Fitting a nanobody to a mixed hydrophobic and polar surface

A site that mixes exposed hydrophobic side chains with charged residues and open backbone poses a double problem. A binder must cover the greasy surface closely while leaving each polar group either a partner or access to water. Here the site belongs to a WD40/YVTN/BNR-like repeat-containing protein from Paenibacillus, and the binder is a nanobody of 120 residues. All structures and binding effects are computed and would need confirming by experiment.

Target sequence: GLLKELQQKHMDAGSSPLSFADIQFLSATTGRAAGNGFMIGTSDGGCTFQKIYEGQWSFRTIEFPDNVYGWALASVQEGQPVYLIRTTDGGSHWKRLLSGPVSFTKIQFTDRGHGFAYDRAFAYYTADGGENWSKIPTPPNTRGAVFTSRSSGWAG

Starting nanobody: QVQLQESGGGLVQAGGSLRLSCAASGSTSGILIMGWYRQAPGKQRELVAHSLLGVIDRYADSVKGRFTISRDNAKNTVYLQMNSLKPEDTAVYYCNARVLLRGGGEYDYWGQGTQVTVSS

The predicted pose of the binder on its target:
């Protein structure tokens, strides 16, 4: 019944099938793919991949403005709160930023210090690499700017 | 397209061992994950073991310590060594190959399955 269906949705992290959540290419040749407890990278356009990370973080989205600094939204277990995490070594080690979970559903970083995040209600801005965030009253991009480009790709 | 050919199934007594093989052919350069699922009569198909590039392996809790997944990179072949077999391991074992699609998403290829029967 219903209880059995709810229990079937709760998977143990150590026995979960490998699943990809996000991919990002910085160039035609360099990219990363991440999933539940792992990240892999390529330097030949996706022809081969090597392990970058294996651990407890399950990535939902990744954002690397360069090959050294990156940010992610991630959880420790499915159904657990989402955290903002940062790497400064290309994705091998990740540190949690902020004292608790975040409501962010999307992040973008233009360089190692500057970025945007948003949830369903607000946009946020950082100038210090995600250590501190300021809520902004109206996203500067809501008038048809850059933030809608990914959405038009999916309108098809 | 990727084609998967399983072999190595059969009948074995409880406590025995079997080794399954799965060779991939066709457009194999995009395969990141290879592994095994199984399905017993009246049950849902369940993960047995996955191998991402031969460097990250995951196992169902019910087979940890008894089953070992491995890969032969030169042959595009994944193996499942099954030791200390129990009657509850009886199932059709399916090879799986998973590719990562450019632009996101995953695609799974499946073999036709090989029967493993463990008698008490």
């Amino acid at each position: 019944g219903l209880l059995k269906e709810l229990q079937q949705k709760h998977m143990d992290a150590g026995s979960s099938p490998l699943s990809f959540a996000d991919i990002q290419f910085l160039s035609a040749t360099t990219g990363r793919a991440a999933g539940n407890g792992f990240m892999i990278g390529t330097s030949d356009g996706g022809c081969t991949f090597q392990k970058i990370y294996e651990g407890q973080w399950s990535f939902r989205t990744i954002e690397f403005p360069d090959n050294v600094y990156g940010w992610a939204l991630a959880s420790v277990q499915e159904g657990q709160p989402v955290y903002l995490i940062r790497t400064t070594d290309g994705g091998s080690h990740w540190k949690r930023l902020l004292s608790g979970p975040v409501s962010f559903t999307k992040i973008q970083f233009t360089d190692r210090g500057h970025g945007f995040a948003y949830d369903r209600a607000f946009a946020y801005y950082t100038a210090d690499g995600g250590e501190n965030w300021s809520k902004i009253p109206t996203p500067p991009n809501t008038r048809g700017a850059v933030f809608t480009s990914r959405s038009s790709g999916w309108a098809g | 397209q990727v084609q998967l050919q399983e072999s190595g199934g059969g009948l074995v007594q409880a406590g025995g061992s079997l080794r399954l093989s799965c060779a991939a052919s066709g457009s194999t350069s995009g395969i990141l994950i290879m592994g095994w699922y199984r399905q017993a009569p009246g049950k849902q198909r369940e993960l047995v073991a996955h191998s991402l590039l031969g460097v990250i392996d995951r196992y169902a809790d019910s087979v940890k310590g008894r089953f070992t997944i491995s890969r032969d990179n030169a042959k595009n072949t994944v193996y499942l060594q099954m030791n200390s077999l129990k009657p509850e391991d009886t199932a059709v074992y399916y090879c799986n190959a998973r590719v990562l699609l450019r632009g996101g998403g995953e695609y799974d290829y499946w073999g036709q399955g090989t029967q493993v029967t463990v008698s008490s």

Numbering runs sequentially along each chain and follows no antibody scheme. In the starting model, the nanobody's first binding loop, CDR1, lies against target L18, F20 and F49. CDR2 spreads from target P17 and L18 to the strands carrying F38, I40 and K51, and CDR3 reaches target F20, I23 and F25. Each step mutates the running best, which is initially this design.

Step 1 combines I33N and R58N, and predicted affinity falls far below that of the running best. Binder I33 rests on target L18 and F20, while binder R58 touches L18 and hydrogen bonds to the target backbone at S16 and N36. The variant cannot be placed reliably. Asparagine is more polar than isoleucine and shorter than arginine, so either mutation could be responsible.

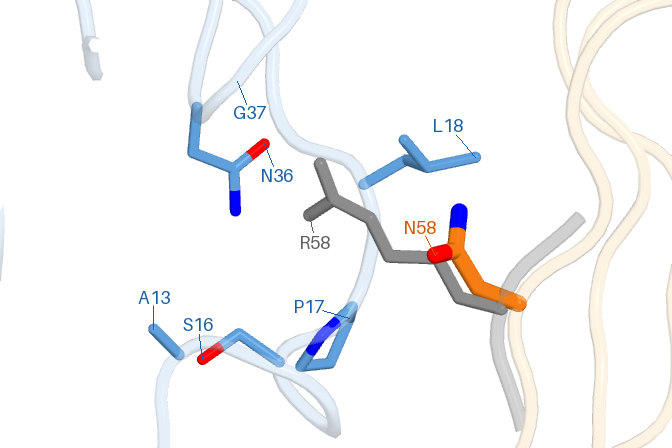
R58N overlaid on the earlier pose near target S16, L18 and N36, with the old side chain gray, the new one orange and target residues blue. Throughout, dashed lines are the polar contacts of just the one model drawn; some don't hold up in repeat predictions, and the text doesn't count them.

In step 2, the sequence containing I56W is predicted to bind far more loosely. Binder I56 sits against target K51 and E54, and with tryptophan no dependable pose emerges. The large indole ring may not fit beside these strand residues.

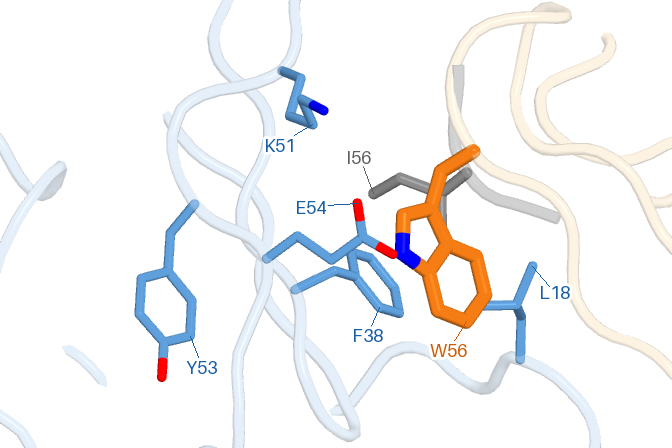
I56W overlaid on the earlier pose, with target F38, K51 and E54.

Step 3 makes L100F, which according to the model greatly decreases binding. Binder L100 touches target F20 and I23. Phenylalanine is also hydrophobic, yet the variant's placement becomes uncertain, suggesting that a flat, rigid ring is a poor substitute for leucine's shape.

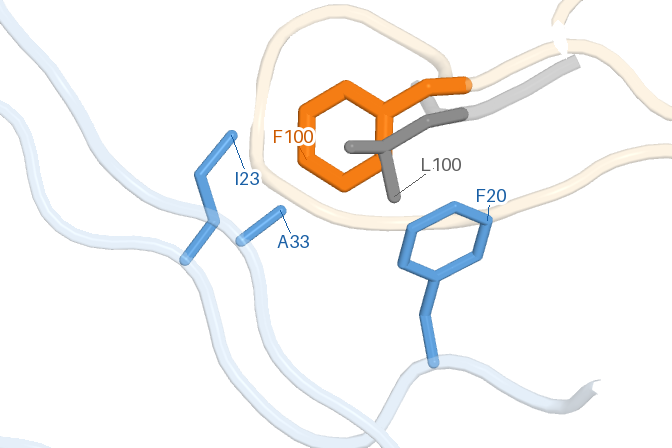
L100F overlaid on the earlier pose, with target F20, I23 and A33.

With I56R and L100I in place for step 4, the binder is expected to underperform the running best badly. No convincing complex forms. Arginine could pair with target E54 but could also be repelled by K51, and isoleucine changes the branching against target F20 and I23. The two effects cannot be separated.

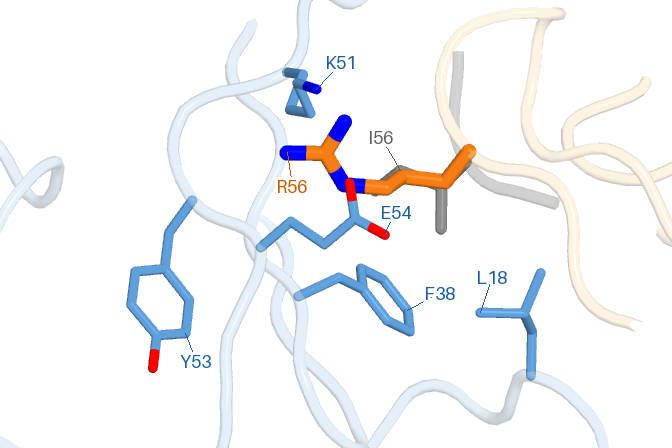
I56R overlaid on the earlier pose, with target K51, Y53 and E54.

When step 5 includes G104E, predicted binding tracks the running best closely. Binder G104 only grazes target I23, and the glutamate finds no lasting partner, so it probably faces solvent. The mutation is not kept.

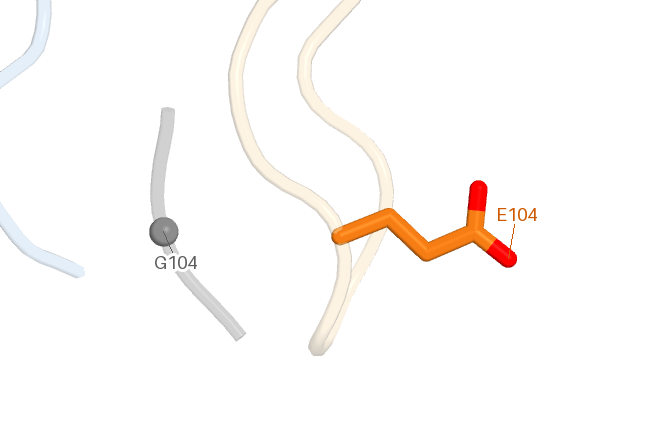
G104E, with the old binder overlaid on the new pose and no target residue near enough to draw.

The R58M variant of step 6 is predicted to engage the target much less strongly. It has no reliable pose. Methionine can mimic the arginine stem against target L18 but cannot donate hydrogen bonds to the backbone of target S16 and N36. Asparagine in step 1 would probably fall short of them, so both results are consistent with a need for a long hydrogen bond donor.

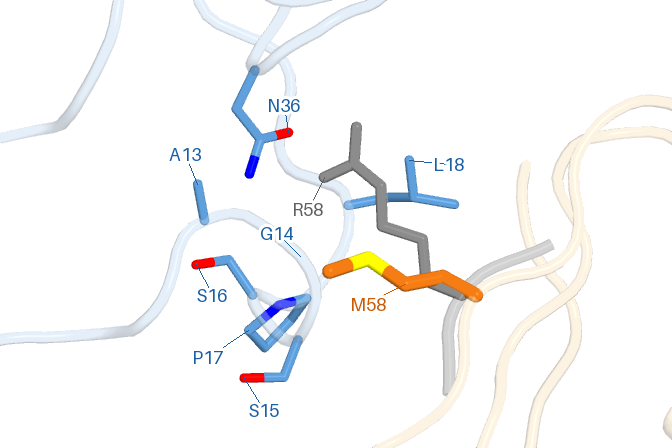
R58M overlaid on the earlier pose, with target S16, L18 and N36.

Step 7, E106S, brings a steep decline in computed affinity. Binder E106 lies against target F20 and hydrogen bonds to its backbone. Serine is presumably too short to do the same, and the model no longer settles on a binding position.

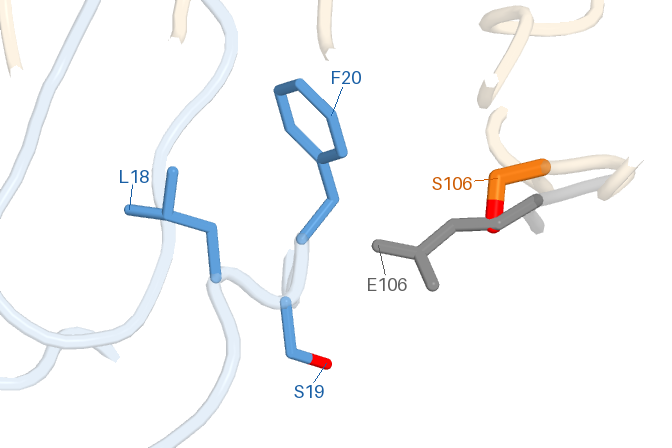
E106S overlaid on the earlier pose, with target L18, S19 and F20.

In step 8, the sequence containing L52P and I56L is expected to bind much more loosely. Binder L52 covers target F38 and I40. Proline could withdraw that cover and distort CDR2, while leucine at 56 changes the shape presented to target K51 and E54. The variant has no trustworthy pose, and neither mutation can be singled out.

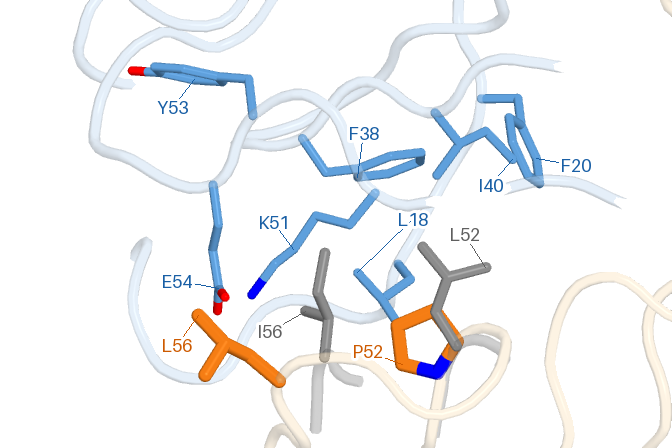
L52P and I56L overlaid on the earlier pose, with target F38, I40, K51 and E54.

Step 9 makes V55G, which sharply decreases modelled binding. Binder V55 leans on target K51, and without it the complex is poorly defined. Glycine removes the side chain and frees the backbone, which may also loosen the neighboring CDR2 residues.

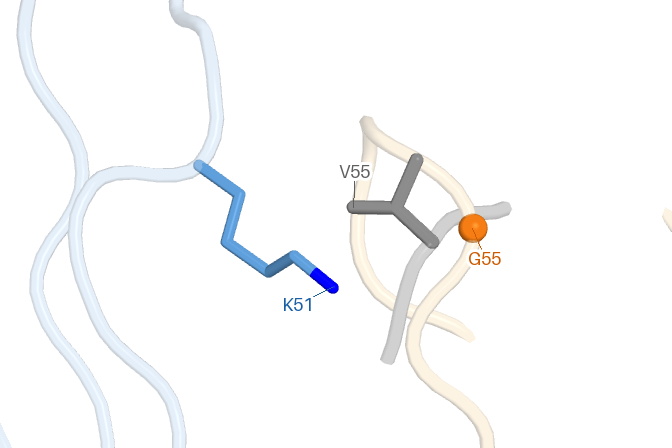
V55G overlaid on the earlier pose, with target K51.

With I33T and Y107V in place for step 10, the binder is predicted to outbind the running best, and both mutations are carried forward. Binder T33 keeps the isoleucine's contact with target L18 but gives up F20, while position 107 has no stable contact before or after.

The pose shifts. Binder L52 gains target F20, and binder I56 gains target L18 and I40. In exchange, binder L32 leaves target F49, binder L100 leaves target F20, and binder R58 loses its hydrogen bond to target S16. Closer seating of CDR2 on the hydrophobic patch may explain the gain, though neither mutation can take the credit alone.

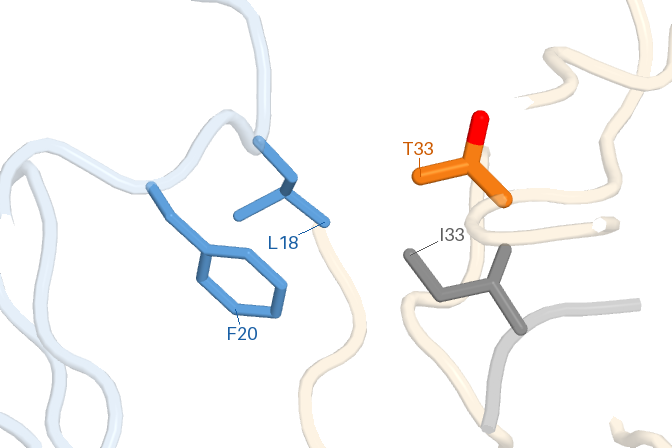
I33T, with target L18 and F20.

When step 11 includes I56V, the binder is expected to fall far behind the running best. Binder I56 now touches target L18, F38, I40, K51 and E54, whereas valine, in a shifted pose, keeps only K51. Losing a single carbon apparently puts the hydrophobic patch out of reach. Together with I56W, this suggests a narrow size preference.

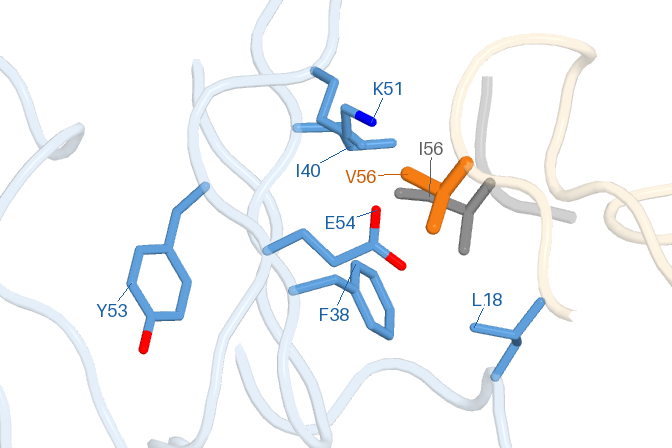
I56V, with target L18, F38, I40, K51 and E54.

The L52I variant of step 12 is predicted to engage the target less strongly. Leucine spans target F20 and F38, but isoleucine holds only F38. As the pose shifts, binder V55 picks up target F49 and binder I56 loses target L18. Branching next to the backbone seems less suited to bridging the two rings.

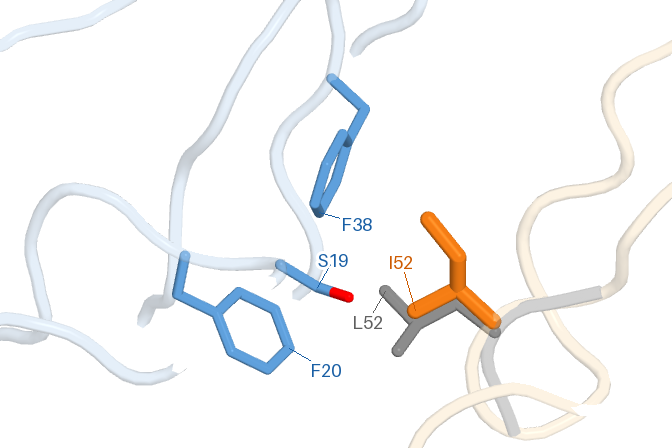
L52I, with the old binder overlaid on the new pose near target S19, F20 and F38.

Step 13 pairs V55R with R58G, and predicted affinity declines. Glycine gives up the contact of binder R58 with target L18, its hydrogen bond to the N36 backbone and the salt bridge it now makes with target E54. The binder adopts a different pose. Where V55 only brushes target I40, F49 and K51, R55 forms a salt bridge with target D22 and touches I23. These new contacts apparently do not make up the loss, although the mutations are not tested separately.

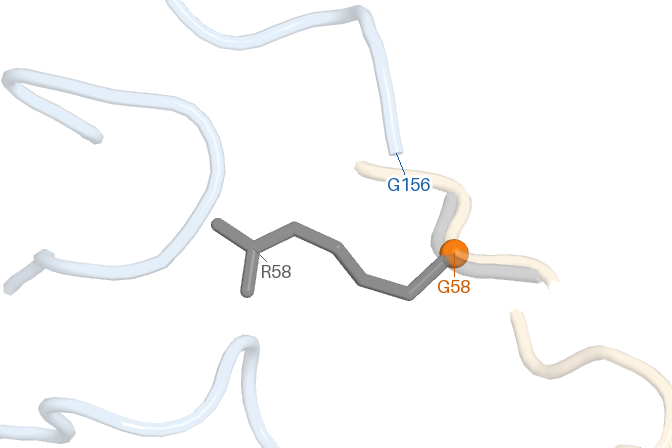
R58G, with the old binder overlaid on the new pose near target G156.

In step 14, the sequence containing D108E is predicted to bind more tightly and becomes the running best. Binder D108 touches target H10, while the longer glutamate, with the same charge, makes no persistent contact. The contacts do not explain this gain.

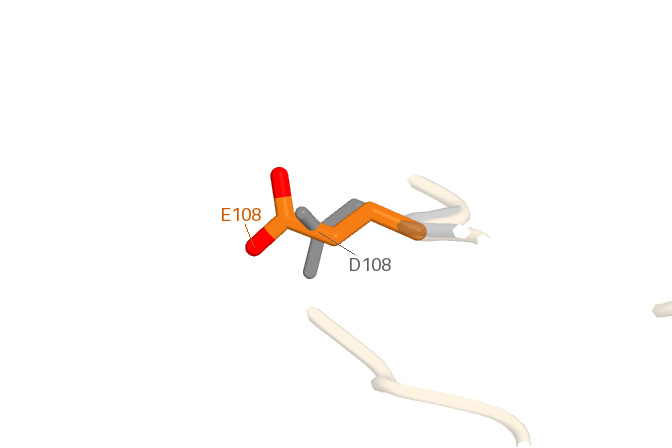
D108E, with the old binder overlaid on the new pose and no target residue close enough to show.

Step 15 makes H50L, which according to the model increases binding, and it is kept. Both side chains rest on target P17 and L18. Binder framework residue L47 gains contact with P17, while binder T33 loses L18. Leucine plausibly suits this hydrocarbon surface because it covers it without burying histidine's polar nitrogens.

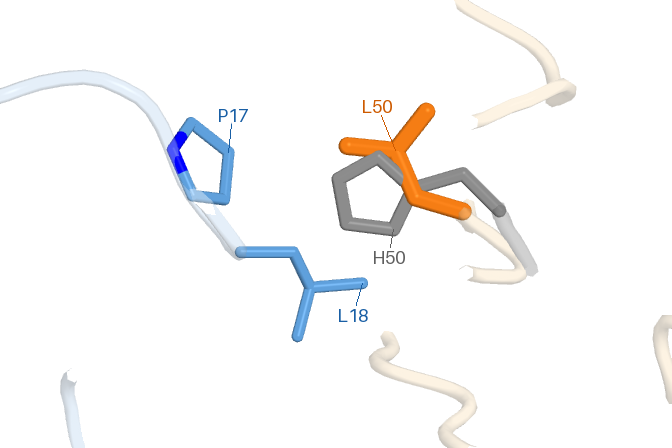
H50L, with target P17 and L18.

With G103I in place for step 16, the binder is expected to underperform the running best. The backbone of binder G103 hydrogen bonds to target Q8 and H10, whereas isoleucine holds no steady contact. Binder G104 also loses its backbone bond to H10, and binder E106 loses its packing and salt bridge with target K9. A branched side chain probably prevents the loop from taking the shape these contacts need.

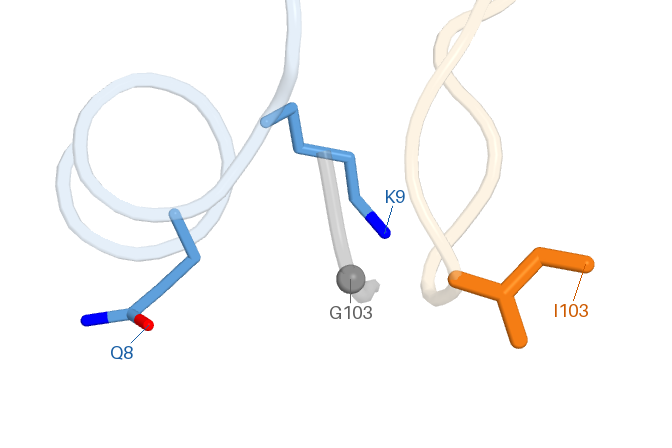
G103I, with target Q8 and K9.

The G103R variant of step 17 is predicted to engage the target far less strongly. In a shifted pose, arginine hydrogen bonds to the backbone of target G14 and touches S15, replacing the bonds to target Q8 and H10. Two very different side chains both lose ground here, which suggests that glycine's small size or backbone freedom matters.

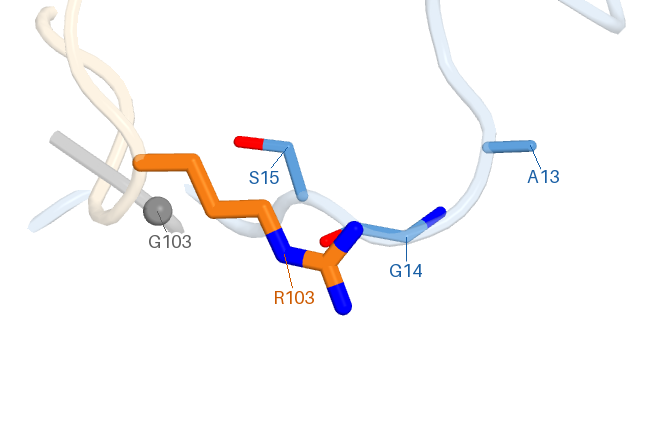
G103R, with the old binder overlaid on the new pose near target A13, G14 and S15.

The best design overall comes from step 15. It carries I33T, H50L, Y107V and D108E, has a confidently modelled interface, and is predicted to bind far better than the start.

Final nanobody: QVQLQESGGGLVQAGGSLRLSCAASGSTSGILTMGWYRQAPGKQRELVALSLLGVIDRYADSVKGRFTISRDNAKNTVYLQMNSLKPEDTAVYYCNARVLLRGGGEVEYWGQGTQVTVSS

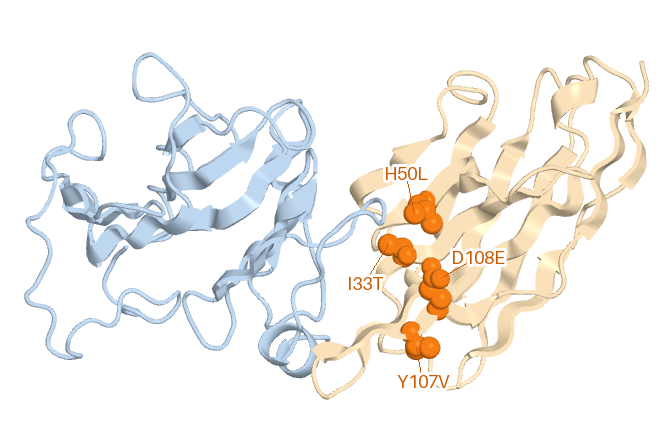
The whole final complex, with the target pale blue, the binder pale orange and the side chains that differ from the start as orange spheres.

For this target, the predictions favor closely fitted aliphatic side chains over its P17, L18, F20, F38 and I40. On the binder, that means leucine at 50 and 52 and isoleucine at 56, flanked by L32, L47 and L53. Beside this core they favor arginine at 58, which in the final model reaches the backbone of target N36 and G37 and pairs with E54. In CDR3 they favor glycine at 103, bonding through its backbone to target Q8 and H10. Binder L100 and E106 end up against the target helix and K9, although both are tested only in the starting design.

The predictions also favor T33 and V107 as a pair, and E108, without direct contacts to account for them. They argue against resizing binder position 56, rebranching 52, putting glycine at 55 or phenylalanine at 100, removing the long polar side chains at 58 and 106, and adding bulk at 103. On this surface, even a swap between similar hydrophobic residues can cost predicted binding.